The target is the bacterial 23S rRNA (cytosine(1962)-C(5))-methyltransferase RlmI, possibly a single domain of it: MQVTLARTIEVKQAWMAKDEAVIYFGYQNHKSLFQKLLREFKEHKDFKDGYRLVTSNLPIINIKLFDEFLVWRTSNKYKR

The starting antibody Fv, numbered sequentially along each chain, is: VH: QVQLVQSGAEVKKPGASVKVSCKASGYTFTHKFMHWVRQAPGQGLEYMGWIHPYSGNTNYAQKFQGRVTMTRDTSISTVYMEVRRLRSDDTAVYYCATFVYGDAVWGQGTLVTVSS VL: DIVMTQSPSSLSASVGDRVTITCRASQNINIYLHWYQHEPGKAPKLLIYAASSLGGGVTSRFSGSGSGTDFTLTISTLQPEDFATYYCLQIKSSISTFGGGTKVDIK

Predicted structure:
Amino acid sequence: MQVTLARTIEVKQAWMAKDEAVIYFGYQNHKSLFQKLLREFKEHKDFKDGYRLVTSNLPIINIKLFDEFLVWRTSNKYKR
Amino acid sequence: QVQLVQSGAEVKKPGASVKVSCKASGYTFTHKFMHWVRQAPGQGLEYMGWIHPYSGNTNYAQKFQGRVTMTRDTSISTVYMEVRRLRSDDTAVYYCATFVYGDAVWGQGTLVTVSS
Amino acid sequence: DIVMTQSPSSLSASVGDRVTITCRASQNINIYLHWYQHEPGKAPKLLIYAASSLGGGVTSRFSGSGSGTDFTLTISTLQPEDFATYYCLQIKSSISTFGGGTKVDIK
């Protein structure tokens, strides 16, 4: 049996509807956590441009900015 | 490069316990949910549950409640899955997996054989 | 638990055939569905995430469609490496559930 090969995974350079983004970032099992993170993201002065409403029912998320936000948040959260 | 490496095959007697490890590399371990899936010989895939390494929170499929415990050690980027009170029908290949960025990375699988 | 009913349970097909596999969810799961390919002795391989999005590195011969309760995986031109078992997986609830699988055999 072969060991599973290492995979290189790169973050998309695109905009994504919120429902797909939940899945893309792996938060489908804890959607309330994703909503909390999204609220922080859209209210953050450096990342808020990564959130758009195409219509009142279609929020879209800049995938690269959201990934950078998560990295930023992890760095700041673990500095204690 | 994201990789999941599991501990080796195990042979156990009914009533014993088994603890399978899954070591992650190539991503921020605490961010991503870790899932466990098994496949018994001749059977389909069966979802067992998940652990969120940052919080340590877990959730298990009803069939496994009370018999399965998932834990983690964030210092070595490793998740553990323990099945207690093993039965012969727990014989299966056990997989850890993570799903992120529209892709899935699976461990190589760990065969657990439960026989008298 | 959300029950996933997958059909057919098996089929025989030839290289070059168009193959269609379906899953029906016992309740509305929106787009919260993955499709996996599984060969004995190997780990499962993600084909489609979020009902219709192609997984990383997956050939465009595979496509997914549907939302709500009825979902379809299509293999446009079956290749020798596509003879495997295919599973849908609902990811709507905190605990995911696989369908029963569809074994695709050589005719």
């Amino acid at each position: 049996m072969q060991v599973t090969l290492a995979r290189t995974i790169e973050v998309k350079q695109a905009w994504m509807a919120k429902d797909e983004a939940v899945i893309y970032f792996g938060y489908q099992n804890h959607k309330s956590l994703f909503q909390k993170l999204l609220r922080e993201f859209k209210e953050h002065k450096d990342f808020k441009d990564g959130y758009r409403l195409v219509t009142s029912n279609l929020p879209i998320i800049n995938i690269k900015l959201f990934d950078e936000f998560l990295v930023w948040r992890t760095s700041n959260k673990y500095k204690r | 490069q994201v990789q999941l490496v599991q501990s080796g095959a195990e042979v156990k007697k009914p009533g014993a316990s088994v603890k399978v490890s899954c070591k992650a590399s190539g991503y921020t371990f605490t961010h991503k949910f870790m899932h466990w899936v098994r496949q018994a010989p001749g059977q389909g895939l069966e979802y067992m549950g998940w652990i969120h390494p940052y919080s340590g929170n877990t959730n298990y499929a009803q069939k496994f409640q009370g018999r399965v415990t998932m834990t983690r050690d964030t210092s070595i980027s490793t998740v553990y899955m323990e099945v207690r009170r093993l039965r012969s029908d727990d014989t299966a290949v056990y997989y850890c997996a993570t799903f992120v960025y529209g892709d899935a990375v699976w461990g190589q699988g760990t065969l657990v054989t439960v026989s008298s | 638990d959300i029950v996933m009913t997958q059909s057919p349970s098996s089929l025989s097909a030839s290289v070059g055939d168009r193959v269609t596999i379906t899953c029906r969810a016992s309740q509305n799961i929106n787009i919260y569905l993955h499709w996996y390919q599984h060969e004995p002795g190997k780990a499962p391989k993600l084909l489609i995430y979020a009902a219709s999005s192609l997984g990383g590195g997956v050939t465009s011969r595979f496509s997914g469609s549907g939302s709500g309760t009825d979902f379809t995986l299509t293999i446009s031109t079956l290749q020798p490496e596509d003879f495997a078992t295919y599973y849908c997986l609902q990811i709507k609830s905190s605990i995911s559930t696989f369908g029963g699988g569809t074994k695709v055999d050589i005719k």

All structures and binding effects here are computed predictions, however plausible, and none is a measurement.

## Round 1: heavy 101 and 104

What does heavy Tyr101→Ile/Ala104→Tyr do to the starting design, our first parent? Predicted affinity falls sharply, and the variant cannot be placed reliably. In the parent, Tyr101 of CDR-H3 lies against target Tyr24, Phe25 and Asp67, hydrogen-bonding to Asp67 and, backbone to backbone, to Tyr24. Ala104 has no lasting contact. Losing the ring and hydroxyl is a likely cost, though either substitution could contribute.

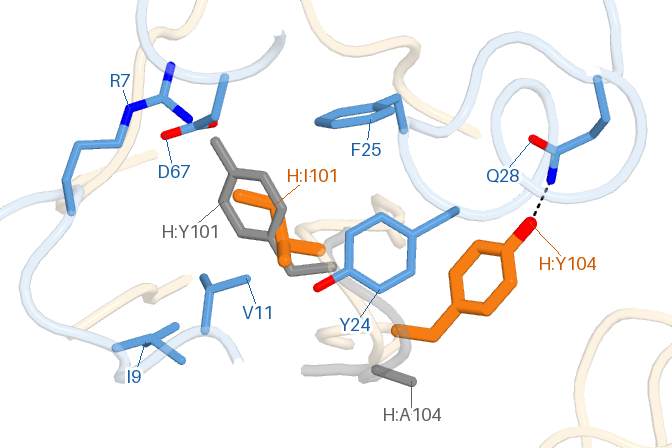
Heavy Tyr101→Ile/Ala104→Tyr near target Tyr24, Phe25 and Asp67, with old side chains gray, new ones orange and target residues blue. In every panel, a dashed line is a polar contact in that particular model; a bond that most other predictions lack is treated as absent in the text.

## Round 2: heavy 101

How does heavy Tyr101→Val fare alone? Predicted affinity is lower, again with no dependable placement. Valine is short and cannot hydrogen-bond through its side chain, so it probably replaces neither the aromatic packing nor the link to target Asp67.

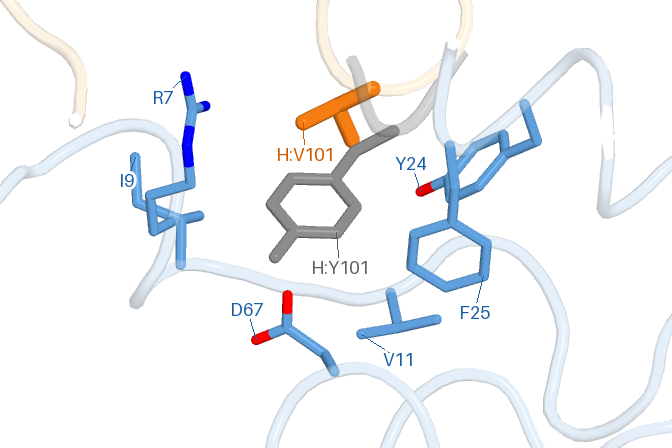
Heavy Tyr101→Val near target Tyr24, Phe25 and Asp67.

## Round 3: heavy 102 and light 91

What follows from heavy Gly102→Val/light Ile91→Met? The pair is predicted to be very harmful, leaving the binding mode uncertain. In the parent, Gly102 grazes target Tyr24, while Ile91 of CDR-L3 rests on target Ile23 and Gln28. Valine may strain a loop shaped around glycine, or the longer methionine may crowd the interface.

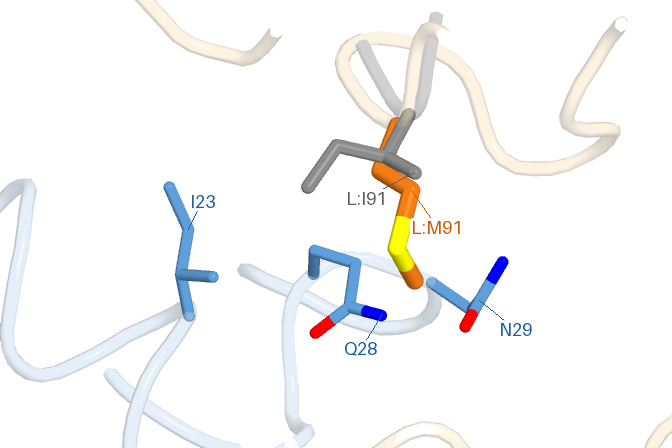
Light Ile91→Met, laid onto the parent's pose, near target Ile23, Gln28 and Asn29.

## Round 4: heavy 104 and light 31

And heavy Ala104→Arg/light Ile31→Leu? Predicted affinity is much lower, and no trustworthy arrangement emerges. The parent's Ile31, in CDR-L1, fits against Asp19, Glu20 and Ile23 on a target helix. Leucine branches differently and may fit less well, but the bulky, charged arginine in CDR-H3 could equally be responsible.

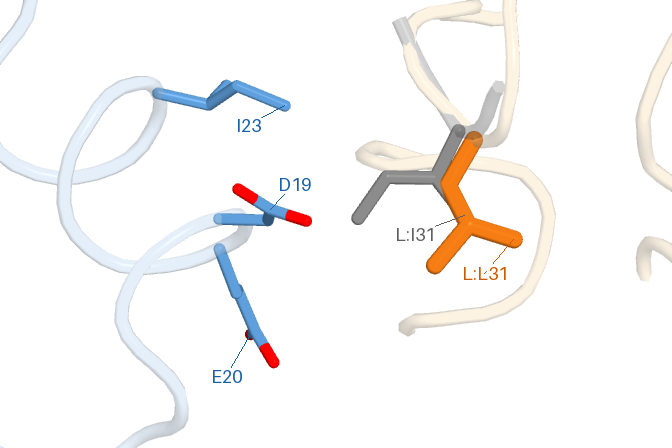
Light Ile31→Leu, laid onto the parent's pose, near target Asp19, Glu20 and Ile23.

## Round 5: light 50

What happens with light Ala50→Lys? Predicted affinity falls steeply, and the complex is left unresolved. Ala50 of CDR-L2 sets its methyl group against target Ile23. Although target Glu20 is nearby, a long, charged side chain seems ill suited to this close, nonpolar contact.

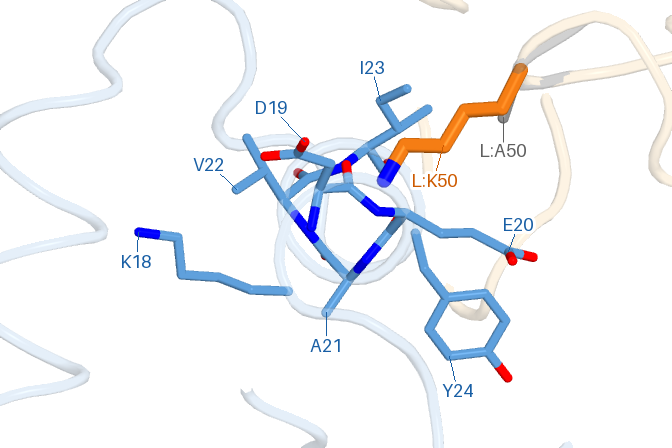
Light Ala50→Lys, laid onto the parent's pose, near target Glu20, Ile23 and Tyr24.

## Round 6: light 30

Does light Asn30→Gln change anything? It is predicted to be harmless, with no clear gain, so the parent stays. Asn30 only brushes target Asp19, and glutamine holds no lasting contact, so little seems to be lost. Elsewhere, heavy Gln3 and Val5 now meet target Thr4, and the heavy Ala104 backbone bonds to target Arg7, without evident benefit.

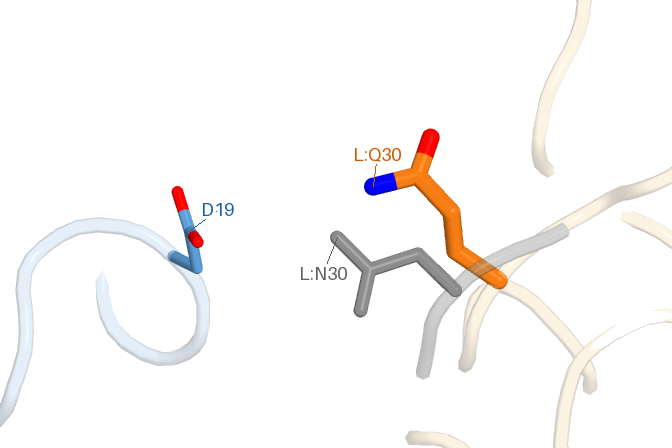
Light Asn30→Gln near target Asp19.

## Round 7: light 56

What about light Gly56→Leu? Predicted affinity is essentially unchanged, and the parent is retained. Neither residue keeps in touch with the target from this part of CDR-L2, so the added hydrophobic surface presumably has no partner.

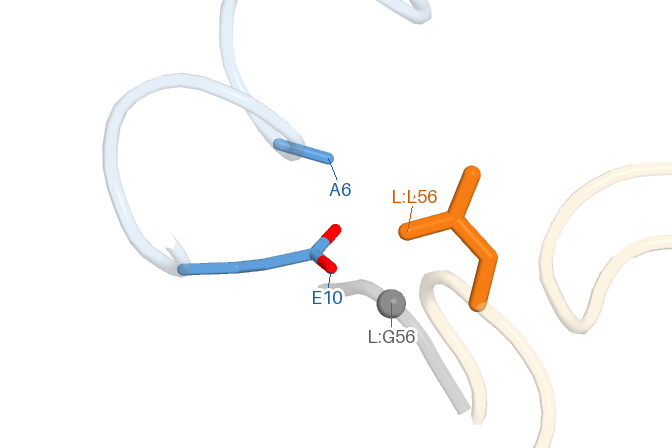
Light Gly56→Leu, shown with target Ala6 and Glu10.

## Round 8: light 31 and 96

How does light Ile31→Leu/Ser96→Pro compare? Predicted affinity is lower, and the variant's position is unclear. The parent's packing of Ile31 on the target helix is again at stake, as is a faint contact between Ser96 and target Asn29. Proline may also distort CDR-L3. Leucine has appeared only in pairs, so its own effect is unknown.

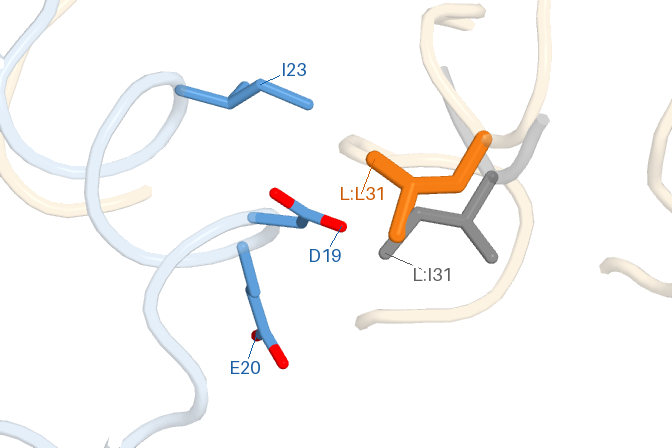
Light Ile31→Leu near target Asp19, Glu20 and Ile23.

## Round 9: light 50

What does light Ala50→Pro bring? It is predicted to be strongly harmful, with no credible docking. Proline is nonpolar, like the alanine facing target Ile23, but restricts the backbone and removes its amide hydrogen. Together with lysine, it suggests a site with little tolerance for added bulk or altered loop shape.

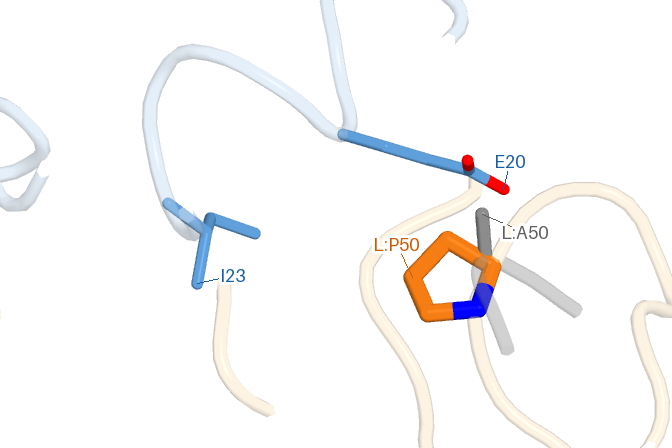
Light Ala50→Pro near target Glu20 and Ile23.

## Round 10: light 49 and 94

What is the effect of light Tyr49→Gln/Ser94→Tyr? Predicted affinity falls a long way, and the model cannot settle on a complex. In the parent, framework Tyr49 leans on target Tyr24, and the Ser94 backbone hydrogen-bonds to target Asn29. Removing one ring may cost packing, and adding the other may crowd the target loop. The effects cannot be separated.

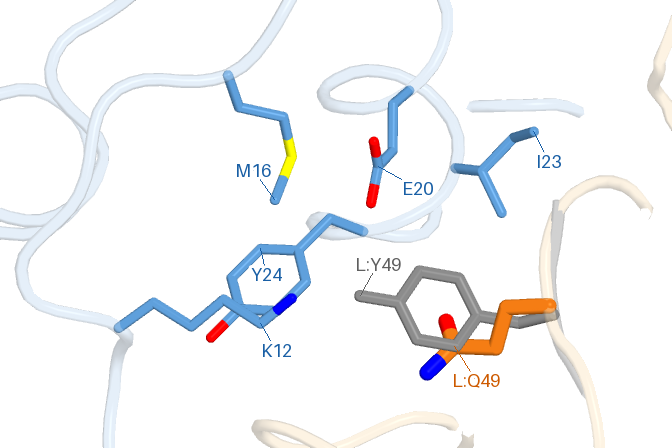
Light Tyr49→Gln, laid onto the parent's pose, near target Glu20, Ile23 and Tyr24.

## Round 11: heavy 30 and light 91

Where does heavy Thr30→Phe/light Ile91→Gly lead? Predicted affinity rises, and this variant becomes the parent. Light 91 trades side-chain packing on target Ile23 and Gln28 for a backbone hydrogen bond to target Lys31. Light His34 now packs against both former partners and hydrogen-bonds to Gln28, while light Ala50 loses touch with Ile23. Glycine may make room for this closer polar fit.

In CDR-H1, Thr30 skims target Tyr78, whereas Phe30 shows no persistent contact in this model. Neither substitution is tested alone, so the credit stays with the pair.

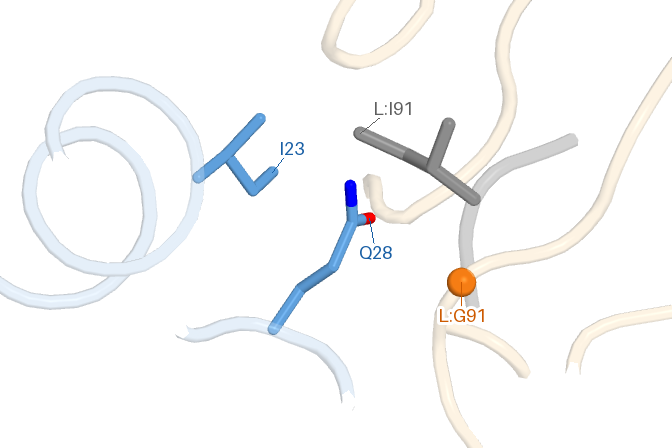
Light Ile91→Gly near target Ile23 and Gln28.

## Round 12: light 94 and 96

How does the new parent respond to light Ser94→Ile/Ser96→Arg? Predicted affinity is far lower, and the placement becomes unreliable. Both parent serines hydrogen-bond to target Asn29, with Ser94 using backbone and side chain alike. Isoleucine has no hydroxyl and arginine is much longer, so either could disrupt this compact network.

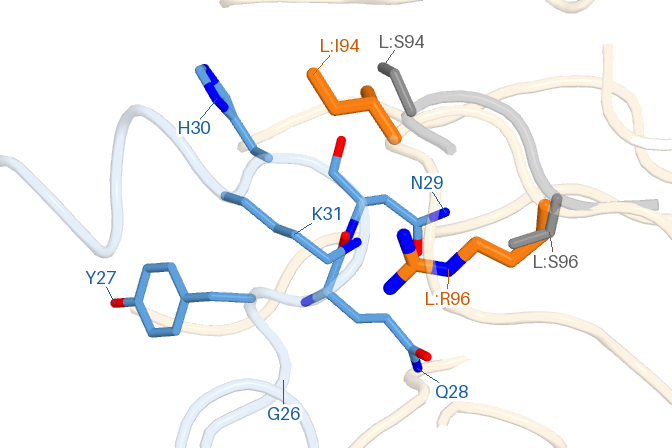
Light Ser94→Ile/Ser96→Arg, laid onto the parent's pose, around target Gln28, Asn29 and His30.

## Round 13: light 49

What comes of light Tyr49→Trp? It is predicted to be helpful and is carried into the next parent. Tyrosine by now only just reaches target Glu20, Ile23 and Tyr24, whereas tryptophan packs against them all. The broader ring probably fills space along the helix, showing how a framework position can contribute to the interface.

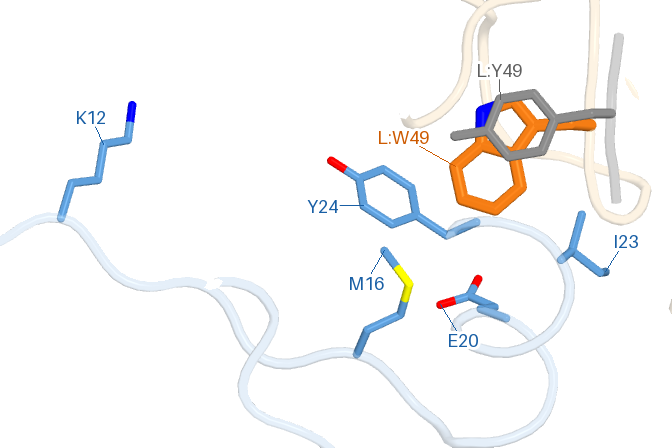
Light Tyr49→Trp near target Glu20, Ile23 and Tyr24.

## Round 14: heavy 33

What does one extra hydroxyl do in heavy Phe33→Tyr? Predicted affinity falls. Phe33 of CDR-H1 nestles among target Tyr27, His30 and Leu33. Tyrosine keeps Tyr27 and His30 and gains a hydrogen bond to His30, but loses Leu33. Heavy Phe30, which packs against target Tyr78 in this parent, loses that contact too. The new bond apparently does not repay the lost packing.

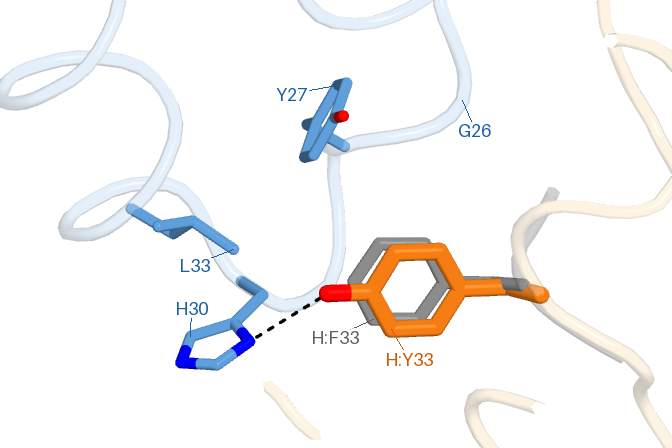
Heavy Phe33→Tyr near target Tyr27, His30 and Leu33.

## Round 15: light 32 and 53

What results from light Tyr32→Phe/Ser53→Val? Predicted affinity is lower, and the antibody docks differently. The parent's Tyr32 hydrogen-bonds to target Asp19 and packs against Val22, Ile23, Gln28 and Lys31. Phe32 instead meets target Asp46, Phe47 and Leu65, while position 53 exchanges a glancing contact with target Glu20 for equally faint ones with Trp72 and Ser75. Losing the bond to Asp19 may loosen the original arrangement, but valine's part is unknown.

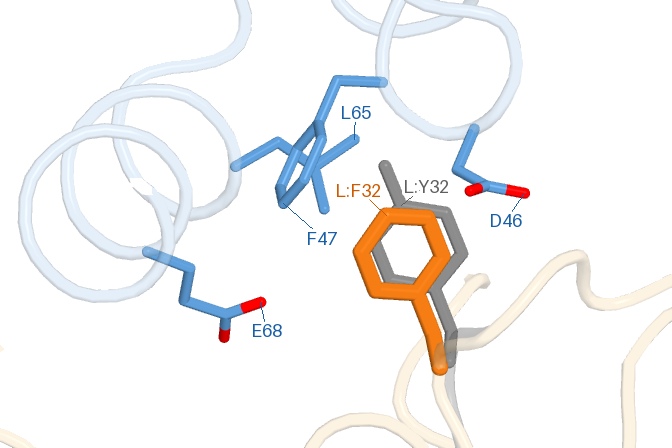
Light Tyr32→Phe, with the parent laid onto the new pose, near target Asp46, Phe47 and Leu65.

## What the target asks of a binder

The best design comes from round 13 and carries heavy Thr30→Phe/light Tyr49→Trp/light Ile91→Gly. Its predicted affinity is much higher than the start's, with moderate confidence in the modelled interface.

Its sequence is: VH: QVQLVQSGAEVKKPGASVKVSCKASGYTFFHKFMHWVRQAPGQGLEYMGWIHPYSGNTNYAQKFQGRVTMTRDTSISTVYMEVRRLRSDDTAVYYCATFVYGDAVWGQGTLVTVSS VL: DIVMTQSPSSLSASVGDRVTITCRASQNINIYLHWYQHEPGKAPKLLIWAASSLGGGVTSRFSGSGSGTDFTLTISTLQPEDFATYYCLQGKSSISTFGGGTKVDIK

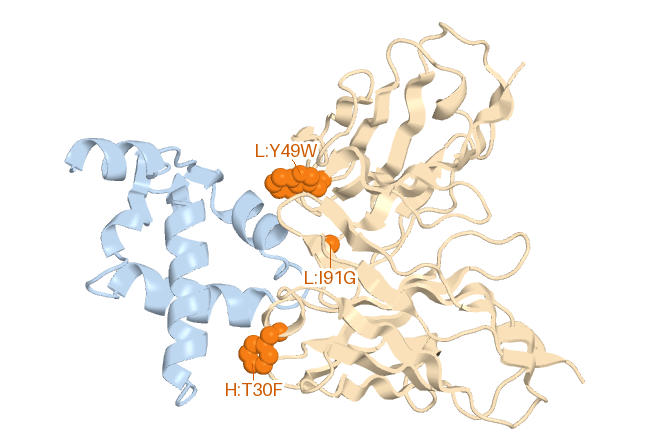
The whole final complex, with the target pale blue, the binder pale orange and side chains that differ from the start as orange spheres.

The predictions favor broad packing on the target helix from Asp19 to Phe25. Light Trp49 covers its Glu20, Ile23 and Tyr24, alongside light Ile31. Heavy Tyr101 and light Tyr32 combine ring packing with hydrogen bonds to target Asp67 and Asp19, respectively.

At the target loop from Gln28 to Lys31, the models favor a compact, polar CDR-L3, with light Gly91, Ser94 and Ser96, supported by light His34. Heavy 33 does better as phenylalanine than tyrosine beside target Leu33, and heavy Phe30 and His31 extend the interface to target Leu70, Thr74 and Tyr78.

The predictions argue against valine at heavy 101 and lysine or proline at light 50. Less certainly, since the substitutions come in pairs, they discourage enlarging heavy 102 or 104, putting bulky residues at light 94 or 96, and replacing light Ile31 or Tyr32.